Client: The target is a cupin domain-containing protein from Actinomycetes, and the binder is a nanobody of 117 residues. Numbering runs straight along each chain as shown, not by an antibody scheme.
Target sequence: MSYPESVYFGDTGETIATLRPATGEADILMESGVRVSYLTTAAQSAGEFGLYRWDFGDQATGPAPHFHRSISESFFVLSGIVTLFDGAQEHETGPGDFLFVPKGGIHSFRNDHGPASMLILFTPGAPREGYFELLGEVAAGRLAFTPEEWVAICKDNDQFYPDTAPR
Starting binder sequence: EVQLVESGGGLVQPGGSLRLSCVGSGRNFELYIMGWYRQAPGQEPEFLARIWITGSTYYADSVKGRFTISRDLAKSTVYLQMDYLKPEDTAVYYCNAESLLFGGEAWGQGTQVTVSS

A model of the two together, with the target as the first chain:
């Protein structure tokens, strides 16, 4: 295996890094108290990855077990306890714990023990921002969709559910 | 977040039928994957049936052909029709909801079904 082919051919290193301070406002505040911060989006990374900070509030929240067909997803716990499902069993994970979910891997996450924080990494980058924003609007009751529309939304956002409850 | 209340359990003779109801309250009921489970004393919980947000259904082999899950979204209700009941169907039956969004998981308190002559 070799390094990827070069794509920067300047001589001065003129491209500029971007700092996102931890004290900044979240990009999404969900009614449940979840805050989502866009650390690097697919647009910013030219499709290379997406990185998000996911801050849970007091309310226990999380999605049903699901998988992705085009992206991998990784979780790194920053604080508190996050229940991570790896497709076979649930793990109560804490700061420094990491879960890599390959494409097709069934997973879920939930904050069963109060406030918690984690990073979510997607590779390659995908337009997850629109999906998360849509979910926040629906949860707040500001948008509604029919079941047929939801099937299309899930498919368009690489969101697939197994036939049985894996837990 | 939804809250679930089951009803319709009771005593029935072998070969009989019973319909369980599960009424959900709360926002976005239509965005929950709904299911039925049962647990007999001293046994692990057993999955029975699931209905997706599209209305598509899935059944455990042990009940396929005898049990039917259905729903009425206007009433925020999920049903389990149980036909040809056997003594081994005796258990506490639980309704379950799992959010497609980030609303978590909910369980009802259960309803007792007893199949006995």
């Amino acid at each position: 295996m070799s390094y990827p082919e070069s794509v920067y051919f300047g001589d001065t290193g003129e491209t500029i890094a971007t700092l996102r301070p931890a004290t900044g406002e979240a990009d999404i505040l969900m009614e449940s108290g979840v805050r989502v911060s866009y650390l690097t989006t697919a647009a910013q990374s030219a499709g290379e990855f997406g990185l998000y900070r996911w801050d849970f509030g007091d309310q226990a929240t999380g999605p049903a077990p699901h998988f992705h067909r085009s992206i991998s997803e990784s979780f790194f716990v920053l604080s508190g306890i996050v229940t991570l499902f790896d497709g076979a069993q649930e793990h109560e994970t804490g700061p420094g714990d990491f879960l890599f979910v390959p494409k097709g891997g069934i997973h879920s996450f939930r904050n069963d023990h109060g406030p918690a924080s984690m990073l979510i990494l997607f590779t390659p980058g995908a337009p997850r921002e629109g999906y998360f924003e849509l979910l926040g609007e629906v949860a707040a009751g500001r948008l509604a969709f029919t079941p047929e529309e939801w099937v299309a939304i899930c498919k368009d956002n690489d969101q697939f559910y197994p036939d049985t409850a894996p837990r | 977040e939804v809250q679930l209340v089951e009803s319709g359990g009771g005593l029935v003779q072998p070969g009989g039928s019973l319909r369980l109801s599960c009424v959900g309250s709360g926002r976005n009921f239509e965005l929950y994957i709904m299911g039925w489970y049962r647990q007999a004393p001293g046994q692990e919980p057993e999955f029975l049936a699931r209905i997706w947000i599209t209305g598509s259904t899935y059944y455990a082999d042990s009940v396929k052909g005898r049990f039917t899950i259905s729903r009425d979204l206007a009433k925020s209700t999920v049903y389990l029709q149980m036909d040809y009941l056997k003594p081994e169907d005796t258990a506490v039956y639980y309704c379950n909801a799992e959010s497609l969004l980030f609303g978590g998981e909910a369980w009802g308190q259960g309803t007792q079904v007893t199949v006995s002559s």
Where does the binder sit?

Consultant: Every structure and every verdict on binding here is computed; none comes from an experiment. In the model, all three CDRs meet the target. CDR1 and CDR2 lie near its helical residues Ala139, Trp150 and Val151 and its loop residues Tyr161 and Thr164. CDR3 reaches greasy residues including Met30, Trp54 and Leu135, and its backbone pairs with the target's Gly62 and Ala64. Charge matters too: the target offers Glu31 to CDR1 and Arg167 to CDR3.

Client: Take leucine 31 to glycine, in CDR1. Does this mutation render the binder less effective at binding the target?

Consultant: Leu31 rests against the target's Trp150. Yes, the candidate is predicted to be much less effective, so the starting design stays the running best. The model gives no placement of Gly31 worth trusting. Glycine has no side chain to offer the tryptophan, which probably explains the loss.

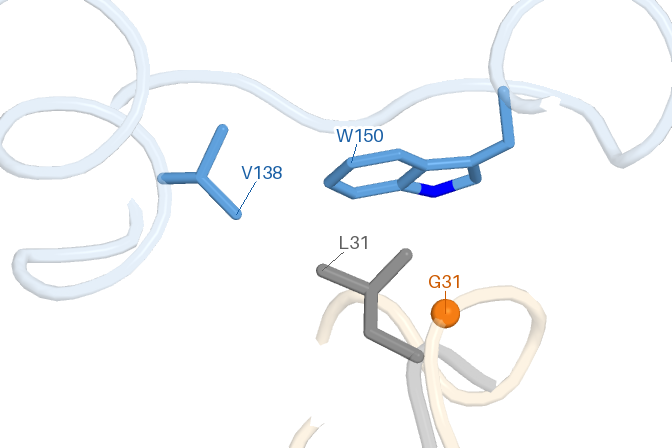
Leucine 31 to glycine near the target's Val138 and Trp150, with the old side chain in gray, the new residue in orange and the target in blue. These views use one predicted model apiece and draw its polar contacts as dashes; the text follows the consensus of the predictions, so the two can differ.

Client: What is the net effect on binding when the running best is altered by threonine 54 to isoleucine, in CDR2?

Consultant: Thr54 touches the target's Val151. The prediction is a net loss, plain rather than drastic, and the starting design is kept. Where Ile54 would settle is uncertain. A greasy side chain should suit a valine neighbour, so the contacts leave this result unexplained.

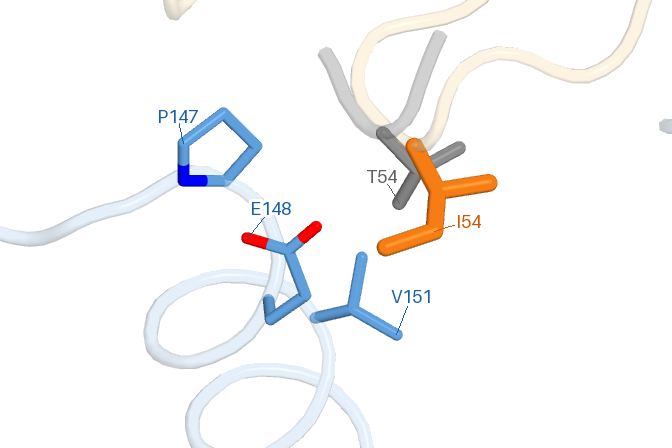
Threonine 54 to isoleucine, with the target's Pro147, Glu148 and Val151.

Client: Is arginine 27 to tyrosine, in CDR1, worth pursuing for binding?

Consultant: Arg27 forms a salt bridge with the target's Glu31, and its side chain hydrogen-bonds to the backbone of Ala139. No, the candidate is predicted to bind worse, and the running best is unchanged. Tyr27 has no reliable modelled position. Tyrosine carries no positive charge to answer Glu31, a likely reason for the drop.

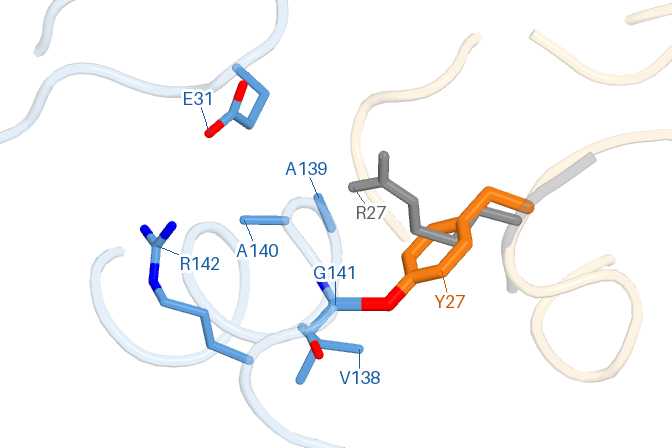
Arginine 27 to tyrosine, with the target's Glu31, Val138, Ala139, Ala140, Gly141 and Arg142.

Client: The next candidate combines three mutations: arginine 50 to lysine in CDR2, with serine 99 to glycine and phenylalanine 102 to glutamate in CDR3. Does the set raise, lower or preserve binding?

Consultant: Arg50 touches the target's Thr164, and Ser99 pairs backbone to backbone with Ala64. Phe102 sits among Met30, Trp54, Pro63 and Leu135 while its backbone pairs with Gly62. The set is predicted to lower binding by a wide margin, so the starting design remains in place. None of the three new residues is placed with confidence. A charged glutamate among greasy residues looks like a poor match, but the three mutations came together and the blame can't be assigned.

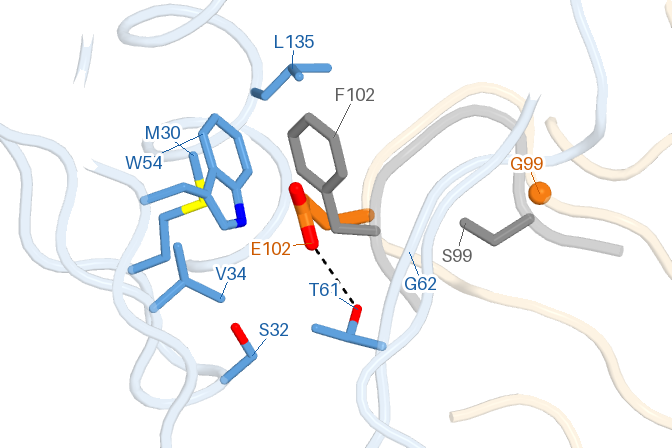
Phenylalanine 102 to glutamate and serine 99 to glycine, with the target's Met30, Ser32, Val34, Trp54, Thr61, Gly62 and Leu135.

Client: What does leucine 31 to histidine do to the strength of the complex?

Consultant: This is again the leucine that lies against the target's Trp150. The mutation is predicted to weaken the complex severely, and the running best stands. His31 has no dependable pose. Histidine fills space that glycine leaves empty, but it is more polar than leucine, which may suit this greasy contact poorly.

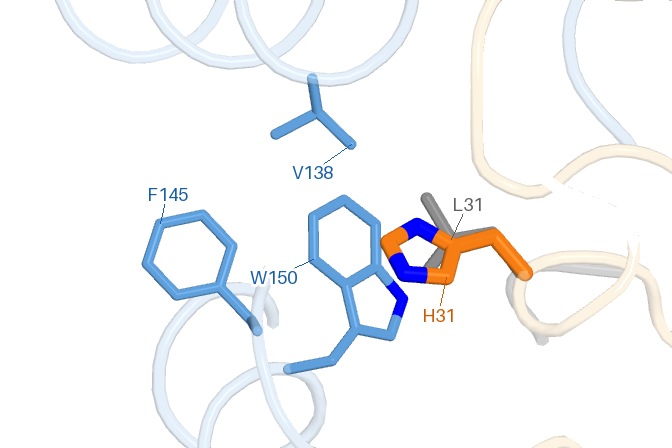
Leucine 31 to histidine, with the target's Val138, Phe145 and Trp150.

Client: Consider leucine 31 to serine and isoleucine 33 to threonine in CDR1, together with glycine 104 to lysine in CDR3. Do they render the binder less effective?

Consultant: Leu31 meets the target's Trp150, Ile33 meets Tyr161, and Gly104 pairs through its backbone with Gly62. Yes, the candidate is predicted to be far less effective, and the starting design is retained. The model can't settle any of the three replacements. Two greasy side chains become small polar ones and a bulky charge arrives at a glycine; any of these could hurt, and nothing here separates them.

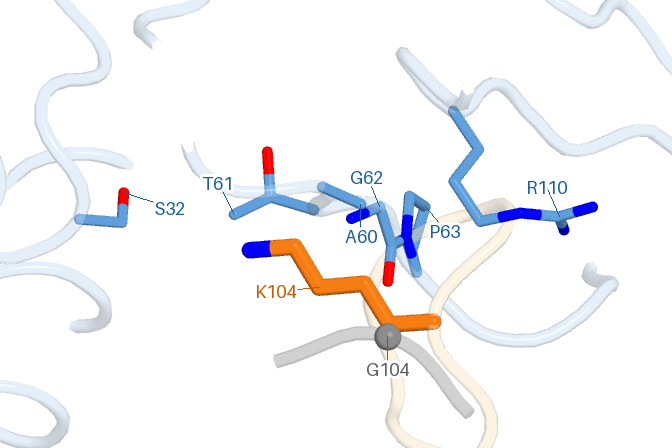
Glycine 104 to lysine, laid onto the earlier design's pose, with the target's Ser32, Ala60, Thr61, Gly62, Pro63 and Arg110.

Client: What is the net effect of arginine 27 to tyrosine, leucine 31 to tryptophan and leucine 101 to tyrosine, made together?

Consultant: Arg27 holds the target's Glu31 and the Ala139 backbone, and Leu31 touches Trp150. Leu101, in CDR3, nestles among Leu135, Val138, Ala139 and Trp150. The prediction is a large net loss, so the running best doesn't change. All three new side chains lack a trustworthy position. The arginine change was already unfavorable alone; the two larger aromatic residues may add crowding, though their shares are unknown.

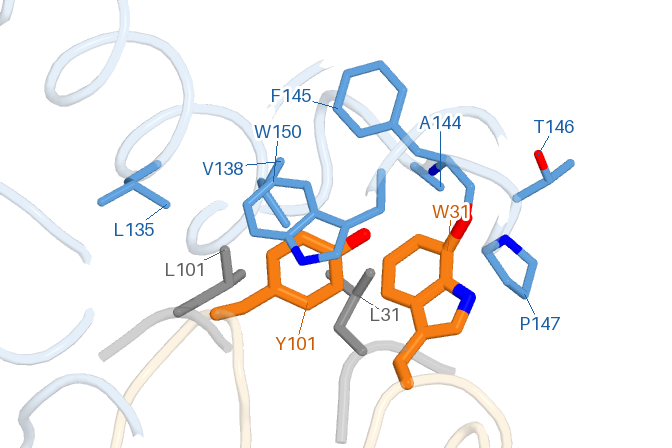
Leucine 101 to tyrosine and leucine 31 to tryptophan, with the target's Leu135, Val138, Ala144, Phe145, Thr146, Pro147 and Trp150.

Client: Is arginine 27 to lysine worth pursuing for binding?

Consultant: The arginine has the same two partners, Glu31 and the backbone of Ala139. Not for binding: the prediction is essentially unchanged, and the starting design is kept. Lys27 retains the salt bridge with the target's Glu31 but not the hydrogen bond to Ala139. Keeping the positive charge is probably what matters most here.

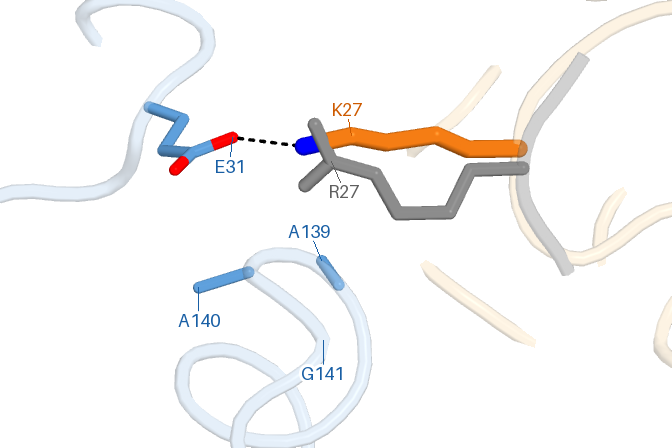
Arginine 27 to lysine, with the target's Glu31, Ala139, Ala140 and Gly141.

Client: Does methionine 34 to valine, in CDR1, raise, lower or preserve binding?

Consultant: Met34 makes no steady contact with the target. The mutation is predicted to raise binding, a plain gain, and valine 34 is carried forward in a new running best. Val34 doesn't touch the target steadily either. Any benefit would have to be indirect, and the contacts don't show how it arises.

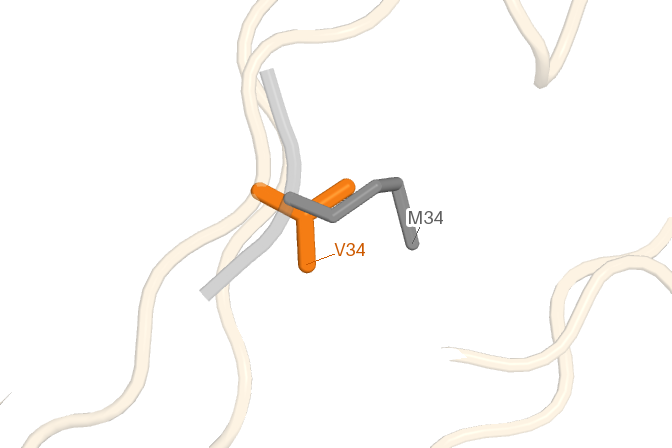
Methionine 34 to valine, with no target residue close enough to be drawn.

Client: On that background, what does phenylalanine 102 to isoleucine do to the strength of the complex?

Consultant: Phe102 now lies against the target's Met30, Trp54, Pro63, Phe132 and Leu135, with its backbone paired to Gly62. The mutation is predicted to strengthen the complex greatly, and isoleucine 102 joins valine 34 in the running best. Ile102 keeps Met30, Trp54 and the Gly62 pairing but gives up Pro63, Phe132 and Leu135. Elsewhere, Arg27 gains Ala140, Asn28 hydrogen-bonds through its side chain to the backbone of Val138, and Glu30 meets Pro147. Ile33, Ile53 and Tyr58 each lose a contact. A smaller greasy side chain may fit here while letting CDR1 sit closer.

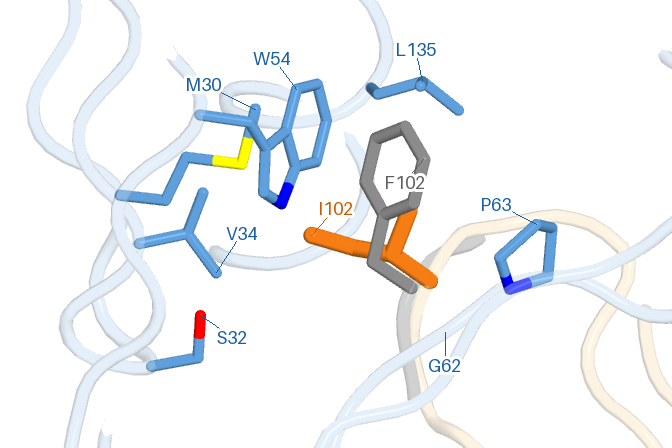
Phenylalanine 102 to isoleucine, with the target's Met30, Ser32, Val34, Trp54, Gly62, Pro63 and Leu135.

Client: Does glutamate 98 to serine, in CDR3, render the binder less effective?

Consultant: Glu98 touches the target's Ala64 and forms a salt bridge with Arg167. Yes, the candidate is predicted to be far less effective, and the running best stays put. Ser98 can't be placed reliably. Serine is short and uncharged, so it can't answer the arginine, which is a likely part of the loss.

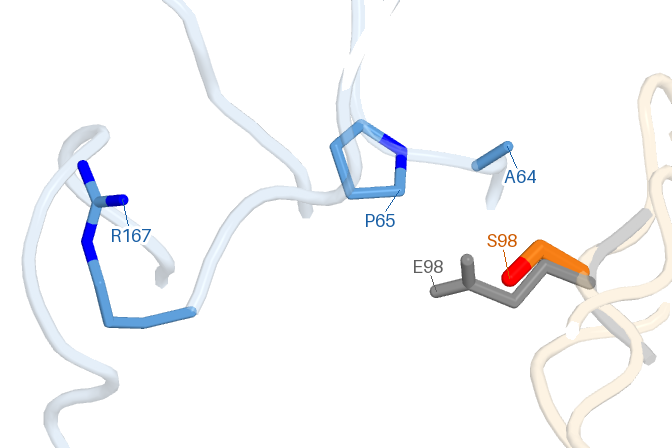
Glutamate 98 to serine, with the target's Ala64, Pro65 and Arg167.

Client: What is the net effect of tyrosine 58 to lysine, leucine 100 to isoleucine and isoleucine 102 back to phenylalanine?

Consultant: Tyr58, in CDR2, touches the target's Thr164 and Ala165. Leu100 lies against Trp150 and Tyr161, with a backbone hydrogen bond to Trp150, and Ile102 meets Met30, Trp54 and Gly62. The prediction is a plain net loss, so the running best is unchanged. Lys58 moves to Asp163, and Ile100 keeps both aromatic neighbours without the hydrogen bond. Phe102 regains Pro63, Phe132 and Leu135, yet the contacts of Asn28 with Val138 and of Glu30 with Pro147 disappear. The larger aromatic ring may be what disturbs CDR1, but this set doesn't isolate it.

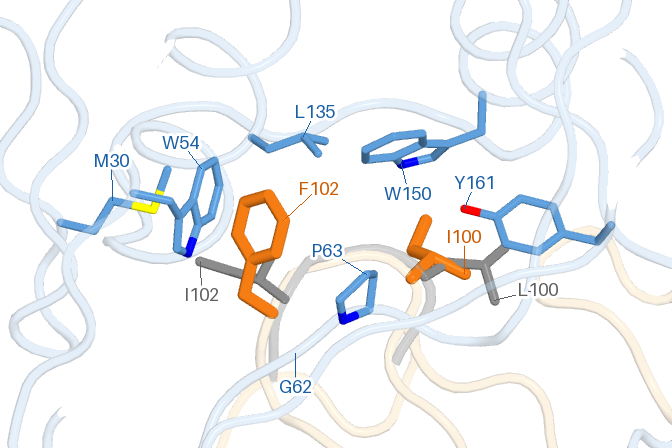
Isoleucine 102 to phenylalanine and leucine 100 to isoleucine, with the target's Met30, Trp54, Gly62, Pro63, Leu135, Trp150 and Tyr161.

Client: Is leucine 100 to proline worth pursuing for binding?

Consultant: Leu100 has the target's Trp150 and Tyr161 as neighbours. No, it is predicted to bind much worse, and the running best holds. Pro100 still touches Tyr161, now with a backbone hydrogen bond to it, but loses Trp150. In CDR2, Arg50 drops its hydrogen bond to the backbone of Thr164, and Ile53 and Thr54 both leave Pro147. Proline is smaller and stiffer than leucine, so the loop probably settles differently.

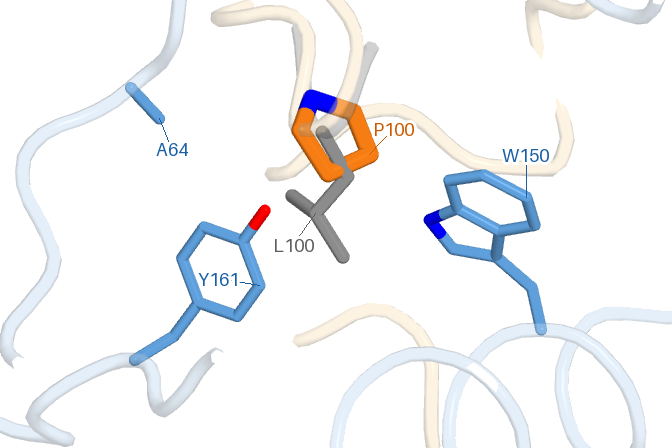
Leucine 100 to proline, with the target's Ala64, Trp150 and Tyr161.

Client: Does leucine 100 to isoleucine, by itself, raise, lower or preserve binding?

Consultant: The same leucine is at stake, between Trp150 and Tyr161. Binding is predicted to be preserved, and the running best keeps its leucine. Ile100 touches both aromatic residues, while its backbone hydrogen bond shifts from Trp150 to Tyr161. The two side chains match in size and greasiness, which likely explains the tie.

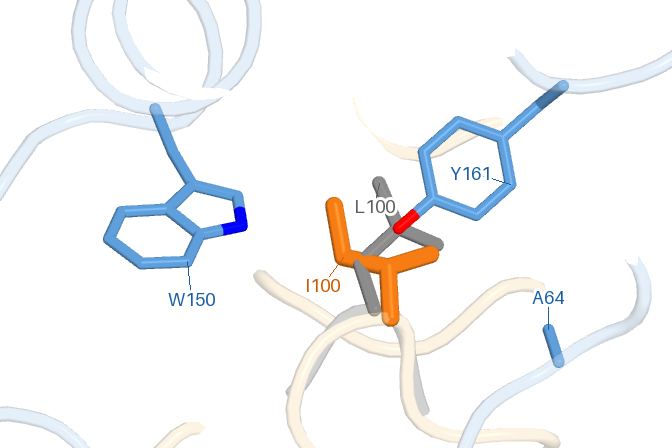
Leucine 100 to isoleucine, with the target's Ala64, Trp150 and Tyr161.

Client: What does tyrosine 58 to leucine do to the strength of the complex?

Consultant: Tyr58 lies against the target's Thr164 and Ala165. Nothing notable is predicted, and the running best is retained. Leu58 touches the same two residues, so the aromatic ring seems dispensable. In this model Glu98 and Glu105 both lose their salt bridges with Arg167, yet the prediction holds, a warning against reading too much into any single contact.

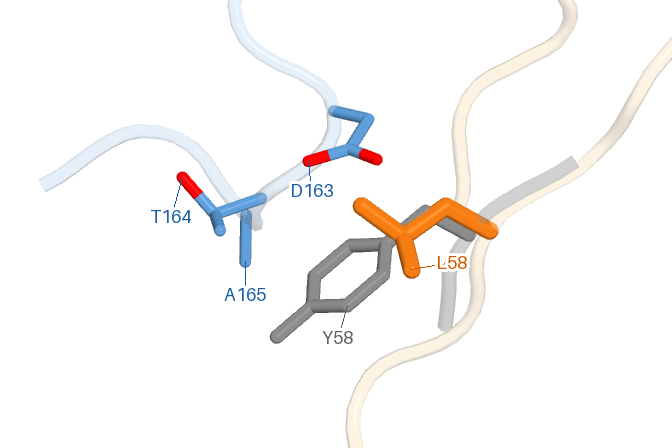
Tyrosine 58 to leucine, with the target's Asp163, Thr164 and Ala165.

Client: Does arginine 27 to aspartate render the binder less effective?

Consultant: Arg27 now holds Glu31, the backbones of Ala139 and Ala140, and the side of Ala140. Yes, the candidate is predicted to be less effective, by a plain margin, and the running best stays. Asp27 finds no steady contact, and the nearby contacts of Asn28 and Glu30 with the target vanish too. Reversing the charge puts a negative residue where the target already has Glu31, a likely cause.

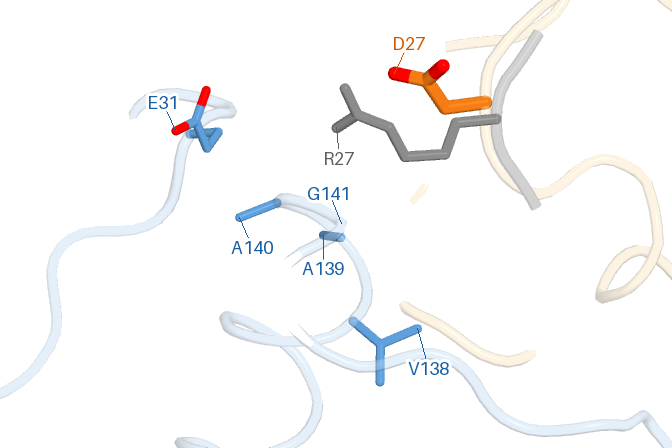
Arginine 27 to aspartate, with the target's Glu31, Val138, Ala139, Ala140 and Gly141.

Client: What is the net effect of tryptophan 52 to glycine and threonine 54 to leucine in CDR2, plus leucine 101 to valine in CDR3?

Consultant: Trp52 touches the target's Tyr161, Thr54 touches Pro147 and Glu148, and Leu101 touches Leu135, Val138 and Trp150. The prediction is a plain net gain, and all three mutations enter the running best. Gly52 has only a marginal contact with Asp163. Leu54 adds Val151, and Val101 adds Ala139. Arg50 now reaches Asp163 and the backbone of Ala165, and Ser56 hydrogen-bonds to Asp163, while Leu100 loses Trp150 and Ile102 loses Met30. Removing the bulky tryptophan may let CDR2 sit closer to Asp163, but no single mutation can claim the gain.

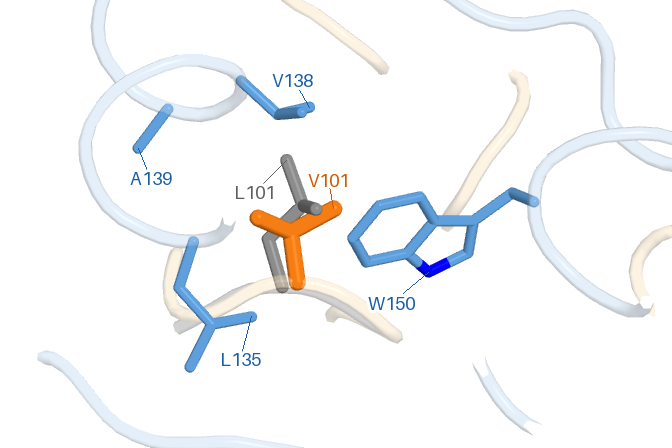
Leucine 101 to valine, with the target's Leu135, Val138, Ala139 and Trp150.

Client: On this new background, is tyrosine 58 to lysine worth pursuing for binding?

Consultant: Tyr58 now touches the target's Thr164 and Pro166. Not for binding: the prediction is about the same, so tyrosine stays. Lys58 makes no steady contact, and Arg50 loses its hydrogen bond to the backbone of Ala165. The position probably contributes little by itself.

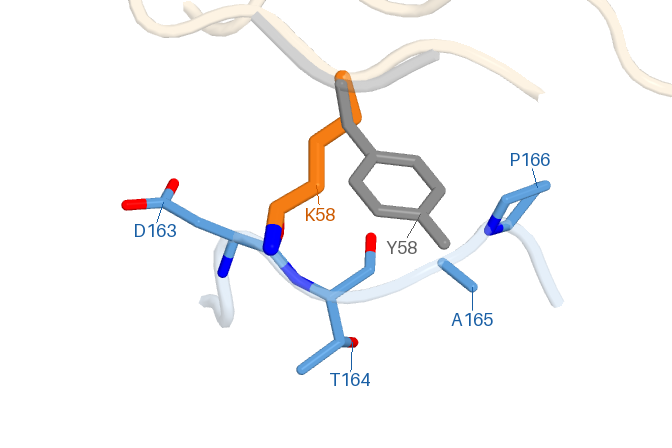
Tyrosine 58 to lysine, with the target's Asp163, Thr164, Ala165 and Pro166.

Client: Which design is the overall best, then?

Consultant: The one carrying valine 34, glycine 52, leucine 54, valine 101 and isoleucine 102. It is predicted to bind far better than the starting design, though whether it binds in reality is unknown.
Final binder sequence: EVQLVESGGGLVQPGGSLRLSCVGSGRNFELYIVGWYRQAPGQEPEFLARIGILGSTYYADSVKGRFTISRDLAKSTVYLQMDYLKPEDTAVYYCNAESLVIGGEAWGQGTQVTVSS

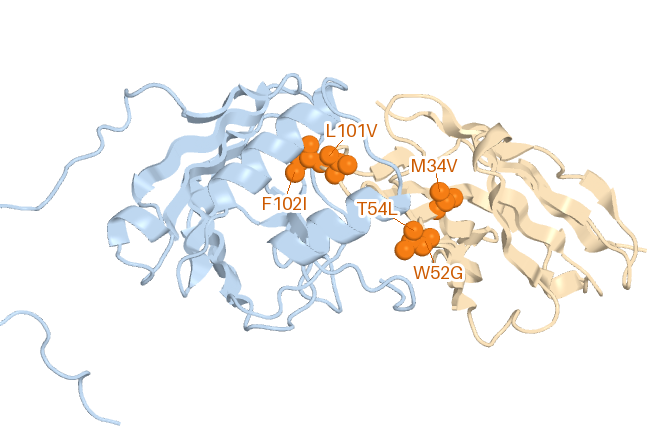
The whole final complex, with the target in pale blue, the binder in pale orange and the side chains that differ from the start as orange spheres.

Client: What does this target want from a binder?

Consultant: The predictions favor a greasy centre with charges placed around it. At 102, they favor a mid-sized aliphatic side chain against Trp54 and Gly62: isoleucine beats phenylalanine, and glutamate appears only in a losing set. At 31, keep leucine near Trp150 and Pro147; glycine and histidine each cost a lot alone. Position 100 accepts leucine or isoleucine but not proline. At 101, valine sits well among Leu135, Val138, Ala139 and Trp150, though it was tested only in company, as was the unfavorable tyrosine.

For charge, position 27 wants a positive side chain facing Glu31. Lysine matches arginine, while tyrosine and aspartate both lose. Position 98 favors glutamate, opposite Arg167, over serine.

CDR2 is less settled. Glycine 52 and leucine 54 arrived in a winning set, so their separate worth is unknown, and isoleucine 54 lost on the starting design. Position 58 tolerates leucine or lysine, which leaves it free for other needs. Valine 34 helps without touching the target, for reasons the contacts don't reveal.

Avoid, then, emptying position 31, reversing the charge at 27, neutralizing 98 or putting proline at 100. Be wary of altering Ser99 and Gly104, whose backbones pair with Ala64 and Gly62; both were changed only within losing sets, so that caution is tentative.